A binder to this site on a bacterial ketosteroid isomerase-like protein has to cover a patch of aromatic and aliphatic side chains while accommodating the polar and charged groups around it. All structures and binding effects described here are computed, and experiments might show otherwise.

Target sequence: MENAIAGLARRYFDAFQAADRAAMEALLAPDFTFTSPFDDHISREAYFTRCWPHAGSFRFRDDKAIFVDGSNCVIVYETEGKSGGTFRNAELFRFADGQLRSIDVFFGFIPKEILKQSD

Starting nanobody sequence: QLQLVESGGGLVQAGGSMRLSCAASGTISDRVMGWHRQAPGKQRELVAKILLDATYYDDSVKGRFTISRDNTKNTVYLQMNSLKVEDTAVYYCAARLWWDTTPKYWGQGTQVTVSS

The predicted pose of the binder on its target:
Amino acid sequence: MENAIAGLARRYFDAFQAADRAAMEALLAPDFTFTSPFDDHISREAYFTRCWPHAGSFRFRDDKAIFVDGSNCVIVYETEGKSGGTFRNAELFRFADGQLRSIDVFFGFIPKEILKQSD
Amino acid sequence: QLQLVESGGGLVQAGGSMRLSCAASGTISDRVMGWHRQAPGKQRELVAKILLDATYYDDSVKGRFTISRDNTKNTVYLQMNSLKVEDTAVYYCAARLWWDTTPKYWGQGTQVTVSS
Repeated sequence: MENAIAGLARRYFDAFQAADRAAMEALLAPDFTFTSPFDDHISREAYFTRCWPHAGSFRFRDDKAIFVDGSNCVIVYETEGKSGGTFRNAELFRFADGQLRSIDVFFGFIPKEILKQSD
Repeated sequence: QLQLVESGGGLVQAGGSMRLSCAASGTISDRVMGWHRQAPGKQRELVAKILLDATYYDDSVKGRFTISRDNTKNTVYLQMNSLKVEDTAVYYCAARLWWDTTPKYWGQGTQVTVSS
């Protein structure tokens, strides 16, 4: 039986991959914030405006590494983009009351590596 | 549906400078933004790319051209110094998501003509 926090984390990635808006709305807390190298503490509304349009754009590989500590977890994952690009990231998920309160995204690469890819 | 509009092209003397701008209709902060150029009878070629603080330049323009961007204005720039006749081309702004490998969005282009 999988840890409940790990299960919630997998539901996030499944909802994003399937572009299942209703599932994502049920997961994200009202005060949810999202942080990445591109966005700094953006609101739930801004996440749905800026990040969610990319839902369904790539597949998450099944071999995620998930490390749980209390109501938080870190997920290391790899993706395969629809145009053939791949990347690995780590994300820190913080949960409260069964809902995702925040995500912090950390790149598993440096931007120069991305610029070396063919244009 | 990102729209890109280039401006700033024109006629310039060899040795001169020119700055191109590319206005985007939406957020560019998470995109690889780039400039490409196409001279008459040639294939379109990459000039420069930018993602976050990282930049990449074709060897033919290194030290002379600088790509930059202003995410608050959704605008990308190409500063072109020490221009040569061989820089004459139509210059195109391009965008791709950082996890893609080819640009999906292109501007209509702006002509740069360098006279001797």

Residues are numbered sequentially along each chain, without an antibody numbering scheme.

The first design, D30E+L51F, is predicted to bind better than the start. In CDR2, Phe51 keeps the leucine's contacts with target Phe38, Pro111, Ile114 and Leu115 and also reaches Phe107. In CDR1, Glu30 preserves the aspartate's contact with target Phe38 and hydrogen bond to His54. Fuller coverage of the hydrophobic patch is a plausible cause, though neither mutation is tested alone. Both are carried forward.

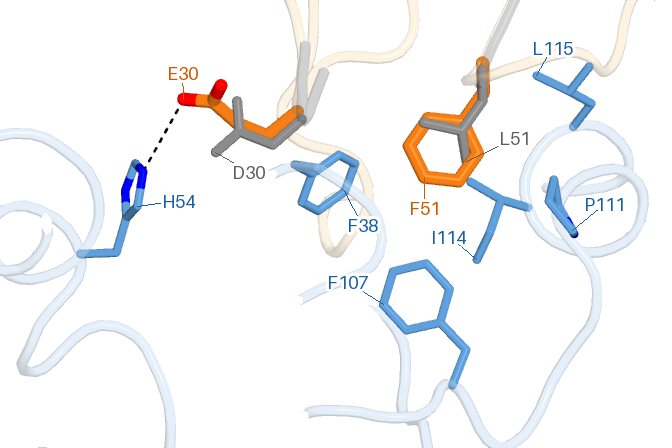
D30E+L51F beside target Phe38, His54 and Phe107, with old side chains gray, new ones orange and target residues blue. Only one of the repeated predictions is pictured each time, with dashes for its possible hydrogen bonds; the discussion ignores those that don't recur across predictions.

With K49T+W98F, predicted affinity falls far below that of the best design so far. Binder Lys49 forms a salt bridge with target Asp119 and hydrogen bonds to the backbone of Leu115 and Gln117; threonine reaches only Leu115. In CDR3, Trp98 spans target Phe38, Phe87, Phe107, Phe109 and Ile114, whereas the smaller phenylalanine retains just Phe87. Either loss could be costly.

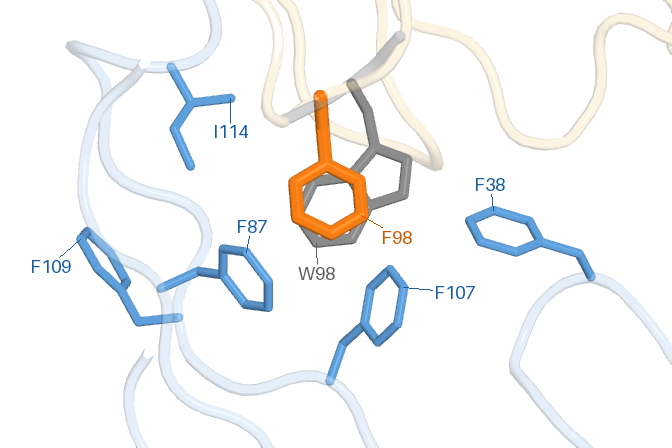
W98F among target Phe38, Phe87, Phe107, Phe109 and Ile114.

E30L+F51D is predicted to be strongly deleterious. Binder Leu30 loses the hydrogen bond to target His54, Asp51 only grazes target Ile110 and Leu115, and the nanobody shifts position. A carboxylate is probably a poor replacement for a ring surrounded by nonpolar groups, although the lost hydrogen bond may contribute.

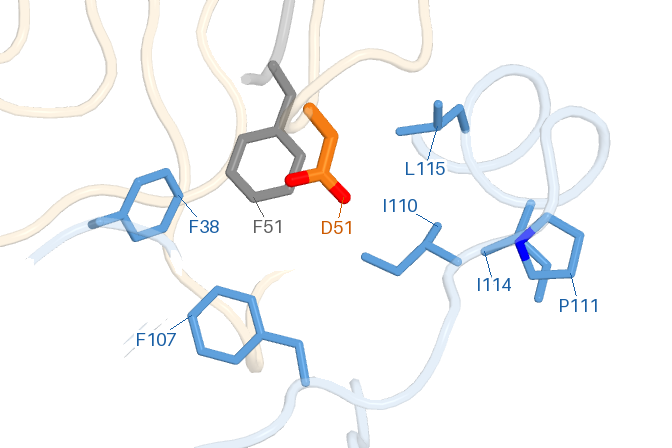
F51D with target Phe38, Phe107, Ile110 and Leu115.

The predicted effect of I50F+A54M is strongly negative, and the nanobody cannot be placed reliably on the target. Beforehand, binder Ala54 sits against target Pro111, Lys112 and Leu115, while binder Ile50 is peripheral. Methionine may crowd a snug site, or phenylalanine may disturb CDR2, but there are no dependable new contacts to judge by.

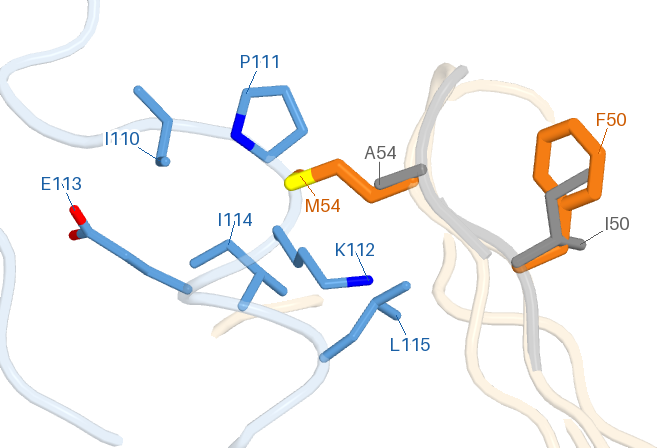
I50F+A54M overlaid on the earlier pose, near target Pro111, Lys112 and Leu115.

I50R is predicted to be neutral and is not kept. Like isoleucine, the arginine only brushes target Leu115, which may be why such different chemistry is tolerated. Some contacts disappear elsewhere, including that of binder Tyr56 with target Leu115, at no evident cost.

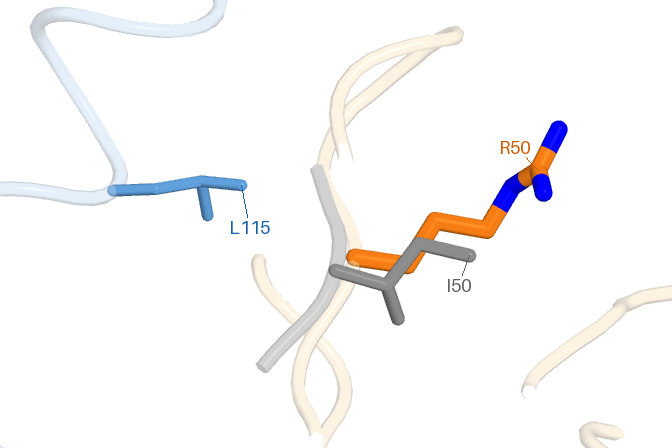
I50R beside target Leu115.

For Y56L+W99Y, predicted affinity rises. Binder Leu56 keeps the contact with target Leu115 and adds Lys112. In CDR3, Tyr99 stays against target His54 and Phe58, giving up the tryptophan's contact with Phe87 and backbone hydrogen bond with Gly85 while gaining Ser57 and a hydrogen bond to His54. A ring bearing a hydroxyl may suit this partly polar edge, but the gain belongs to the pair, and both mutations join the best design so far.

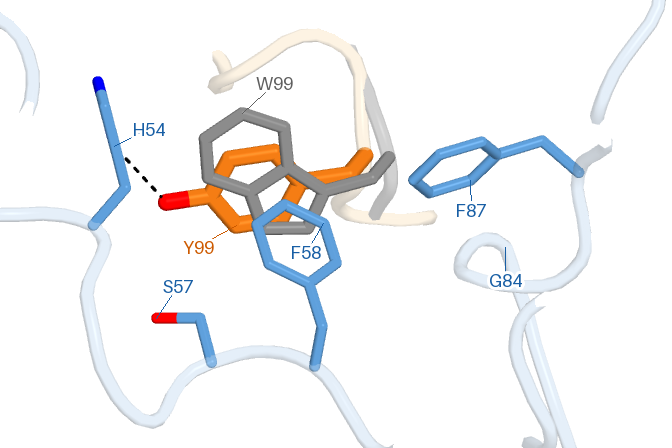
W99Y with target His54, Ser57, Phe58 and Phe87.

I50V leaves predicted affinity about where it was. The shorter side chain has the same marginal contact with target Leu115, consistent with a small direct role at the interface. Binder Ile50 stays.

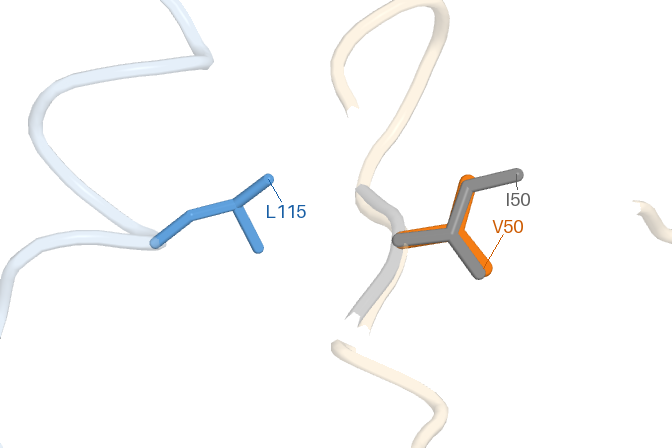
I50V beside target Leu115.

D100T is predicted to be beneficial and is carried forward. This CDR3 residue skims target Gln117 as aspartate and target Ser83 as threonine, so contacts do not explain the gain. One possibility is that removing a charge makes it easier to shed water at the rim of the interface.

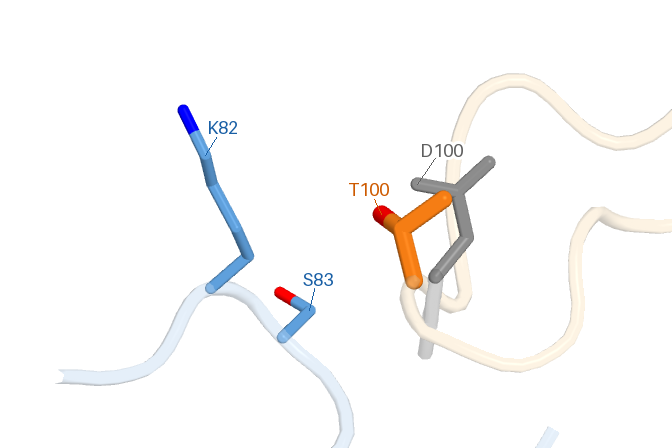
D100T near target Lys82 and Ser83.

The design with E30K+R96K is predicted to bind much worse, with no trustworthy bound arrangement. Binder Glu30 hydrogen bonds to target His54 but lies near the like-charged Asp39, so reversing its charge could in principle help. Binder Arg96, however, engages both target Asp119 and the backbone of Ile114, a double role that lysine may fill less well than a broad guanidinium group. Either mutation could be responsible.

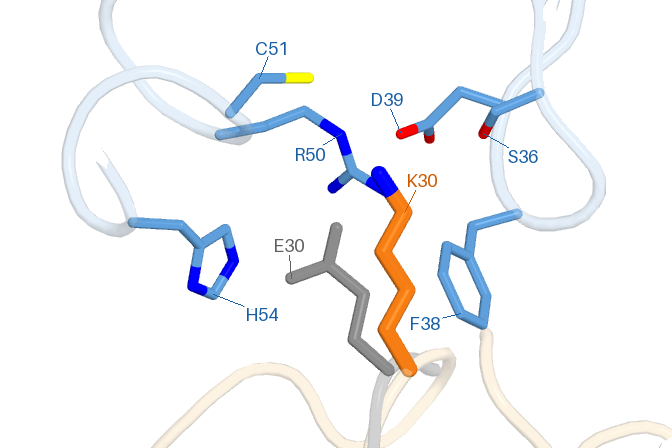
E30K overlaid on the earlier pose, near target Phe38, Asp39, Arg50 and His54.

K49A+T55Y has a large negative predicted effect and leaves the binding geometry uncertain. Alanine cannot supply the salt bridge and hydrogen bonds that binder Lys49 makes with the target's C-terminal segment. Binder Thr55 bonds to target Lys112 through its own backbone, which tyrosine could also do. That makes the lysine the likelier loss, without excluding a problem with the bulky ring.

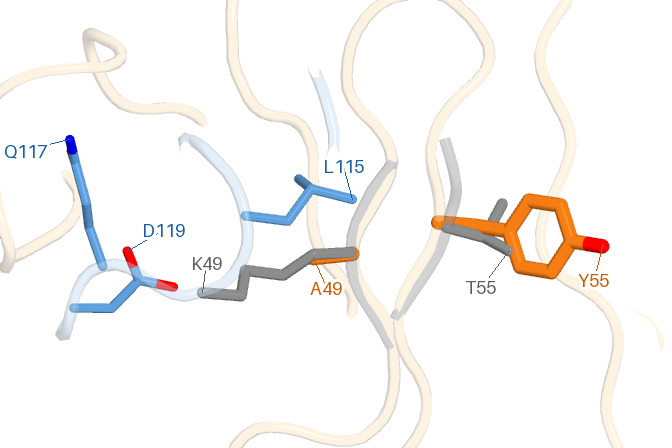
K49A+T55Y overlaid on the earlier pose, with target Leu115, Gln117 and Asp119.

L52I is predicted to bind worse. Binder Leu52 touches target Pro37, Phe38, Phe107 and Pro111, and isoleucine keeps only Phe38 and Pro111. The two are equal in size and similarly hydrophobic, so shape appears to matter: branching nearer the backbone seems to leave part of the patch uncovered.

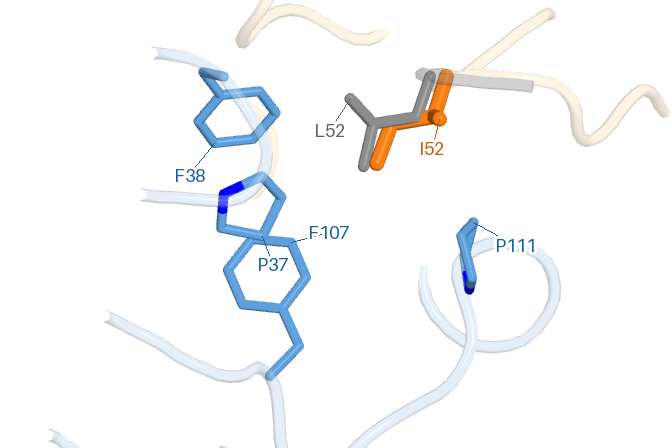
L52I with target Pro37, Phe38, Phe107 and Pro111.

With L52K, predicted affinity falls steeply, and no reliable complex emerges. The lysine would bring a charge to the target prolines and phenylalanines that leucine covers, probably with little to compensate for its lost hydration.

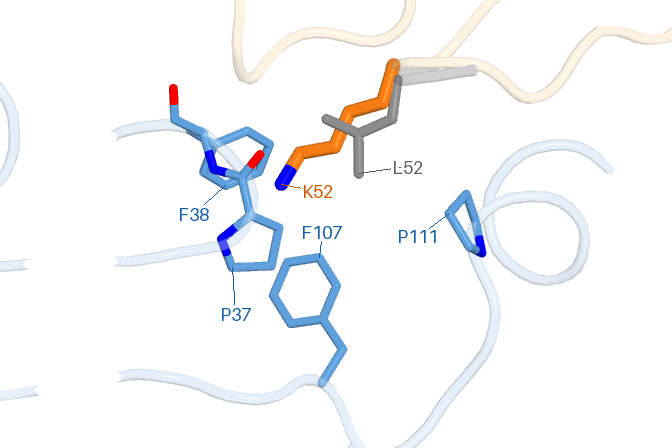
L52K overlaid on the earlier pose, with target Pro37, Phe38, Phe107 and Pro111.

The predicted effect of T55I is neutral, and threonine is retained. The hydrogen bond to target Lys112 survives, as expected for one made by the binder's backbone. An added contact between binder Ala54 and target Leu115 brings no clear benefit.

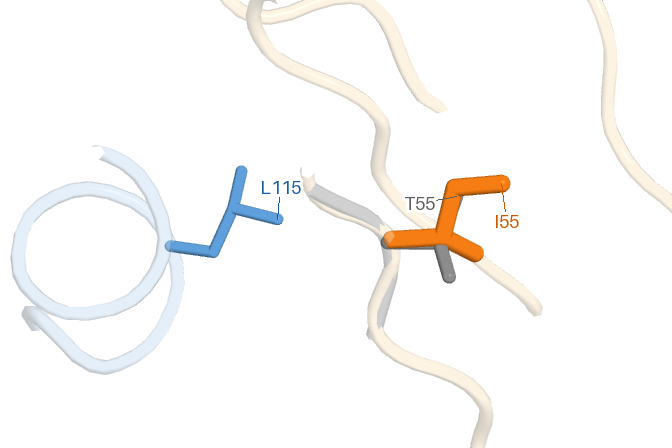
T55I near target Leu115.

L97H+W98Y is predicted to be highly deleterious. Binder His97 still lies against target His54, as leucine does. Binder Tyr98 keeps target Phe38, Phe107 and Phe109 but loses Phe87 and Ile114. Elsewhere, binder Glu30 parts from target His54, and binder Leu52 from target Pro37. The smaller, more polar ring may underfill the aromatic cluster, and the new histidine may unsettle its neighbours.

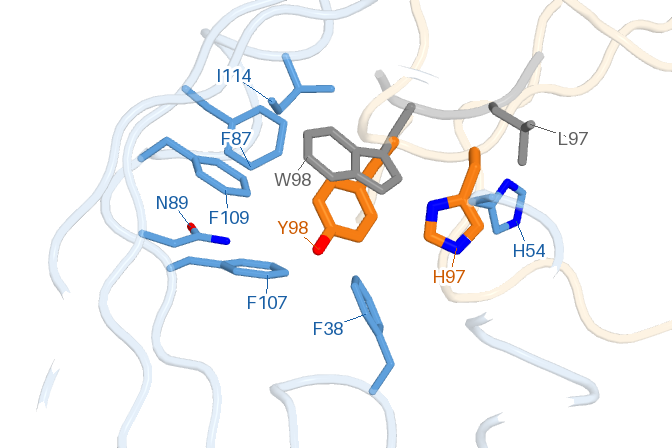
L97H+W98Y with target His54, Phe87, Phe107 and Ile114.

E30T+Y99R is predicted to bind far worse. Binder Thr30 keeps target Phe38 but now bonds to His54 through the backbone, without resting against it. Binder Arg99 touches target His54, Phe58 and Phe87, losing the tyrosine's hydrogen bond to His54 and contact with Ser57. A looser hold on that histidine and a charge in largely nonpolar surroundings are both possible causes.

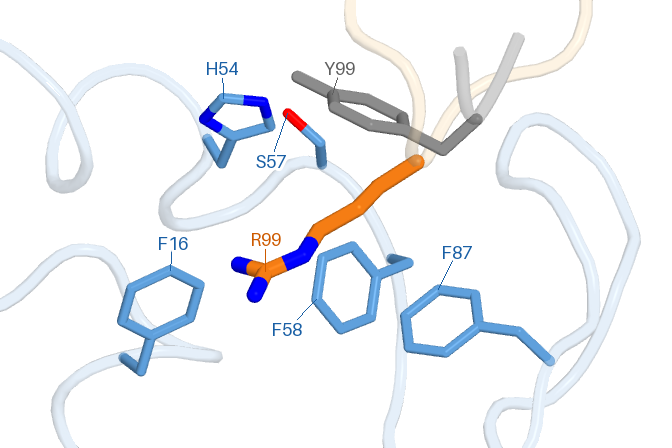
Y99R with target His54, Ser57, Phe58 and Phe87.

For E30I+I50D, the predicted effect is strongly negative, and the nanobody's placement is unresolved. Isoleucine cannot reproduce the glutamate's side-chain hydrogen bond to target His54. Binder position 50 tolerates arginine and valine, but aspartate could still disturb the local fold, so the cause remains open.

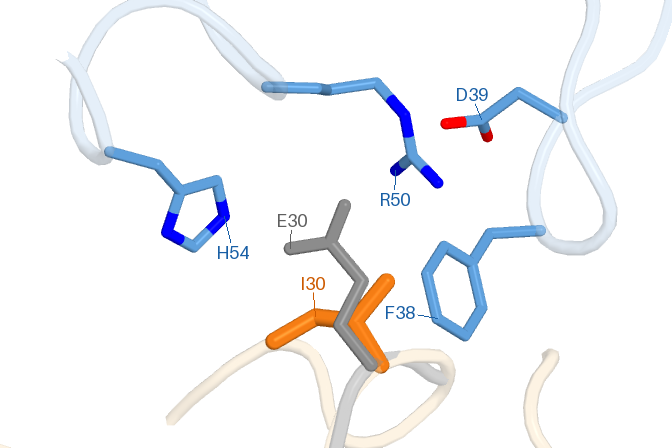
E30I overlaid on the earlier pose, near target Phe38, Asp39 and His54.

With E30N+K49Y, predicted affinity falls sharply, again without a credible bound structure. Binder Asn30 can form hydrogen bonds but is shorter than glutamate and uncharged, while Tyr49 cannot form a salt bridge with target Asp119. The result fits the other designs lacking Lys49, though each carries a second mutation.

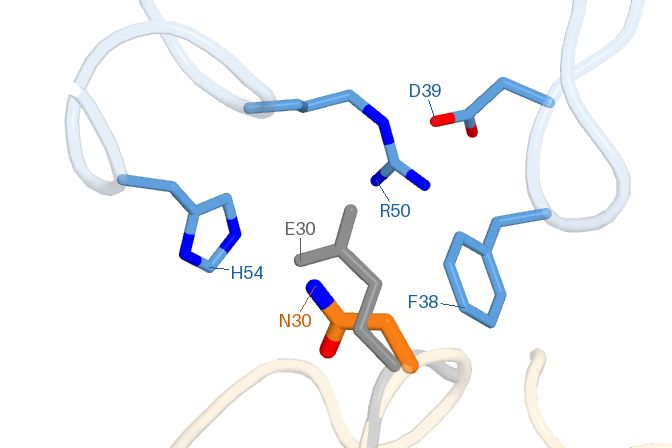
E30N overlaid on the earlier pose, near target Phe38, Asp39 and His54.

The best design overall is D30E+L51F+Y56L+W99Y+D100T, which is predicted to bind far better than the start and has a confidently modelled interface.

Final sequence: QLQLVESGGGLVQAGGSMRLSCAASGTISERVMGWHRQAPGKQRELVAKIFLDATLYDDSVKGRFTISRDNTKNTVYLQMNSLKVEDTAVYYCAARLWYTTTPKYWGQGTQVTVSS

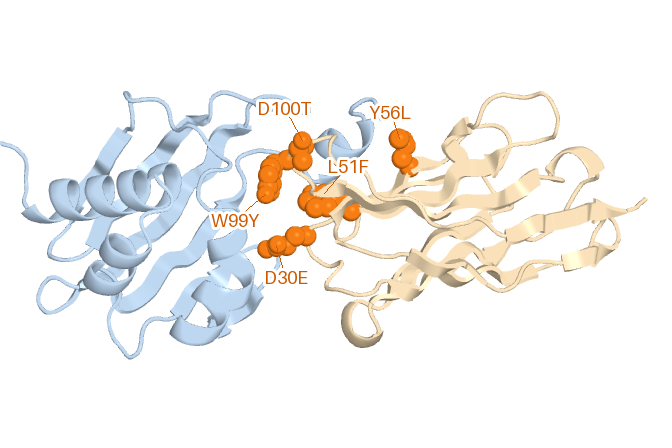
The final complex, with the target pale blue, the binder pale orange and side chains that differ from the start as orange spheres.

The predictions favor a closely fitted hydrophobic centre, with binder Phe51, Leu52 and Trp98 covering target Phe38, Phe107 and their nonpolar neighbours. Around it, they favor hydrogen bonds from binder Glu30 and Tyr99 to target His54, and long cationic side chains, Lys49 and Arg96, reaching target Asp119 and the nearby backbone. A small Ala54, an aliphatic Leu56 and an uncharged Thr100 complete the binder's rim. Of these preferences, only Leu52 and Thr100 rest on single mutations; the others are inferred from pairs and contacts.

Binder positions 50 and 55 accept some substitutions without predicted gain. The changes to avoid are charge at 51 or 52, altered branching at 52, smaller rings at 98, and loss of the polar links to target His54 and Asp119.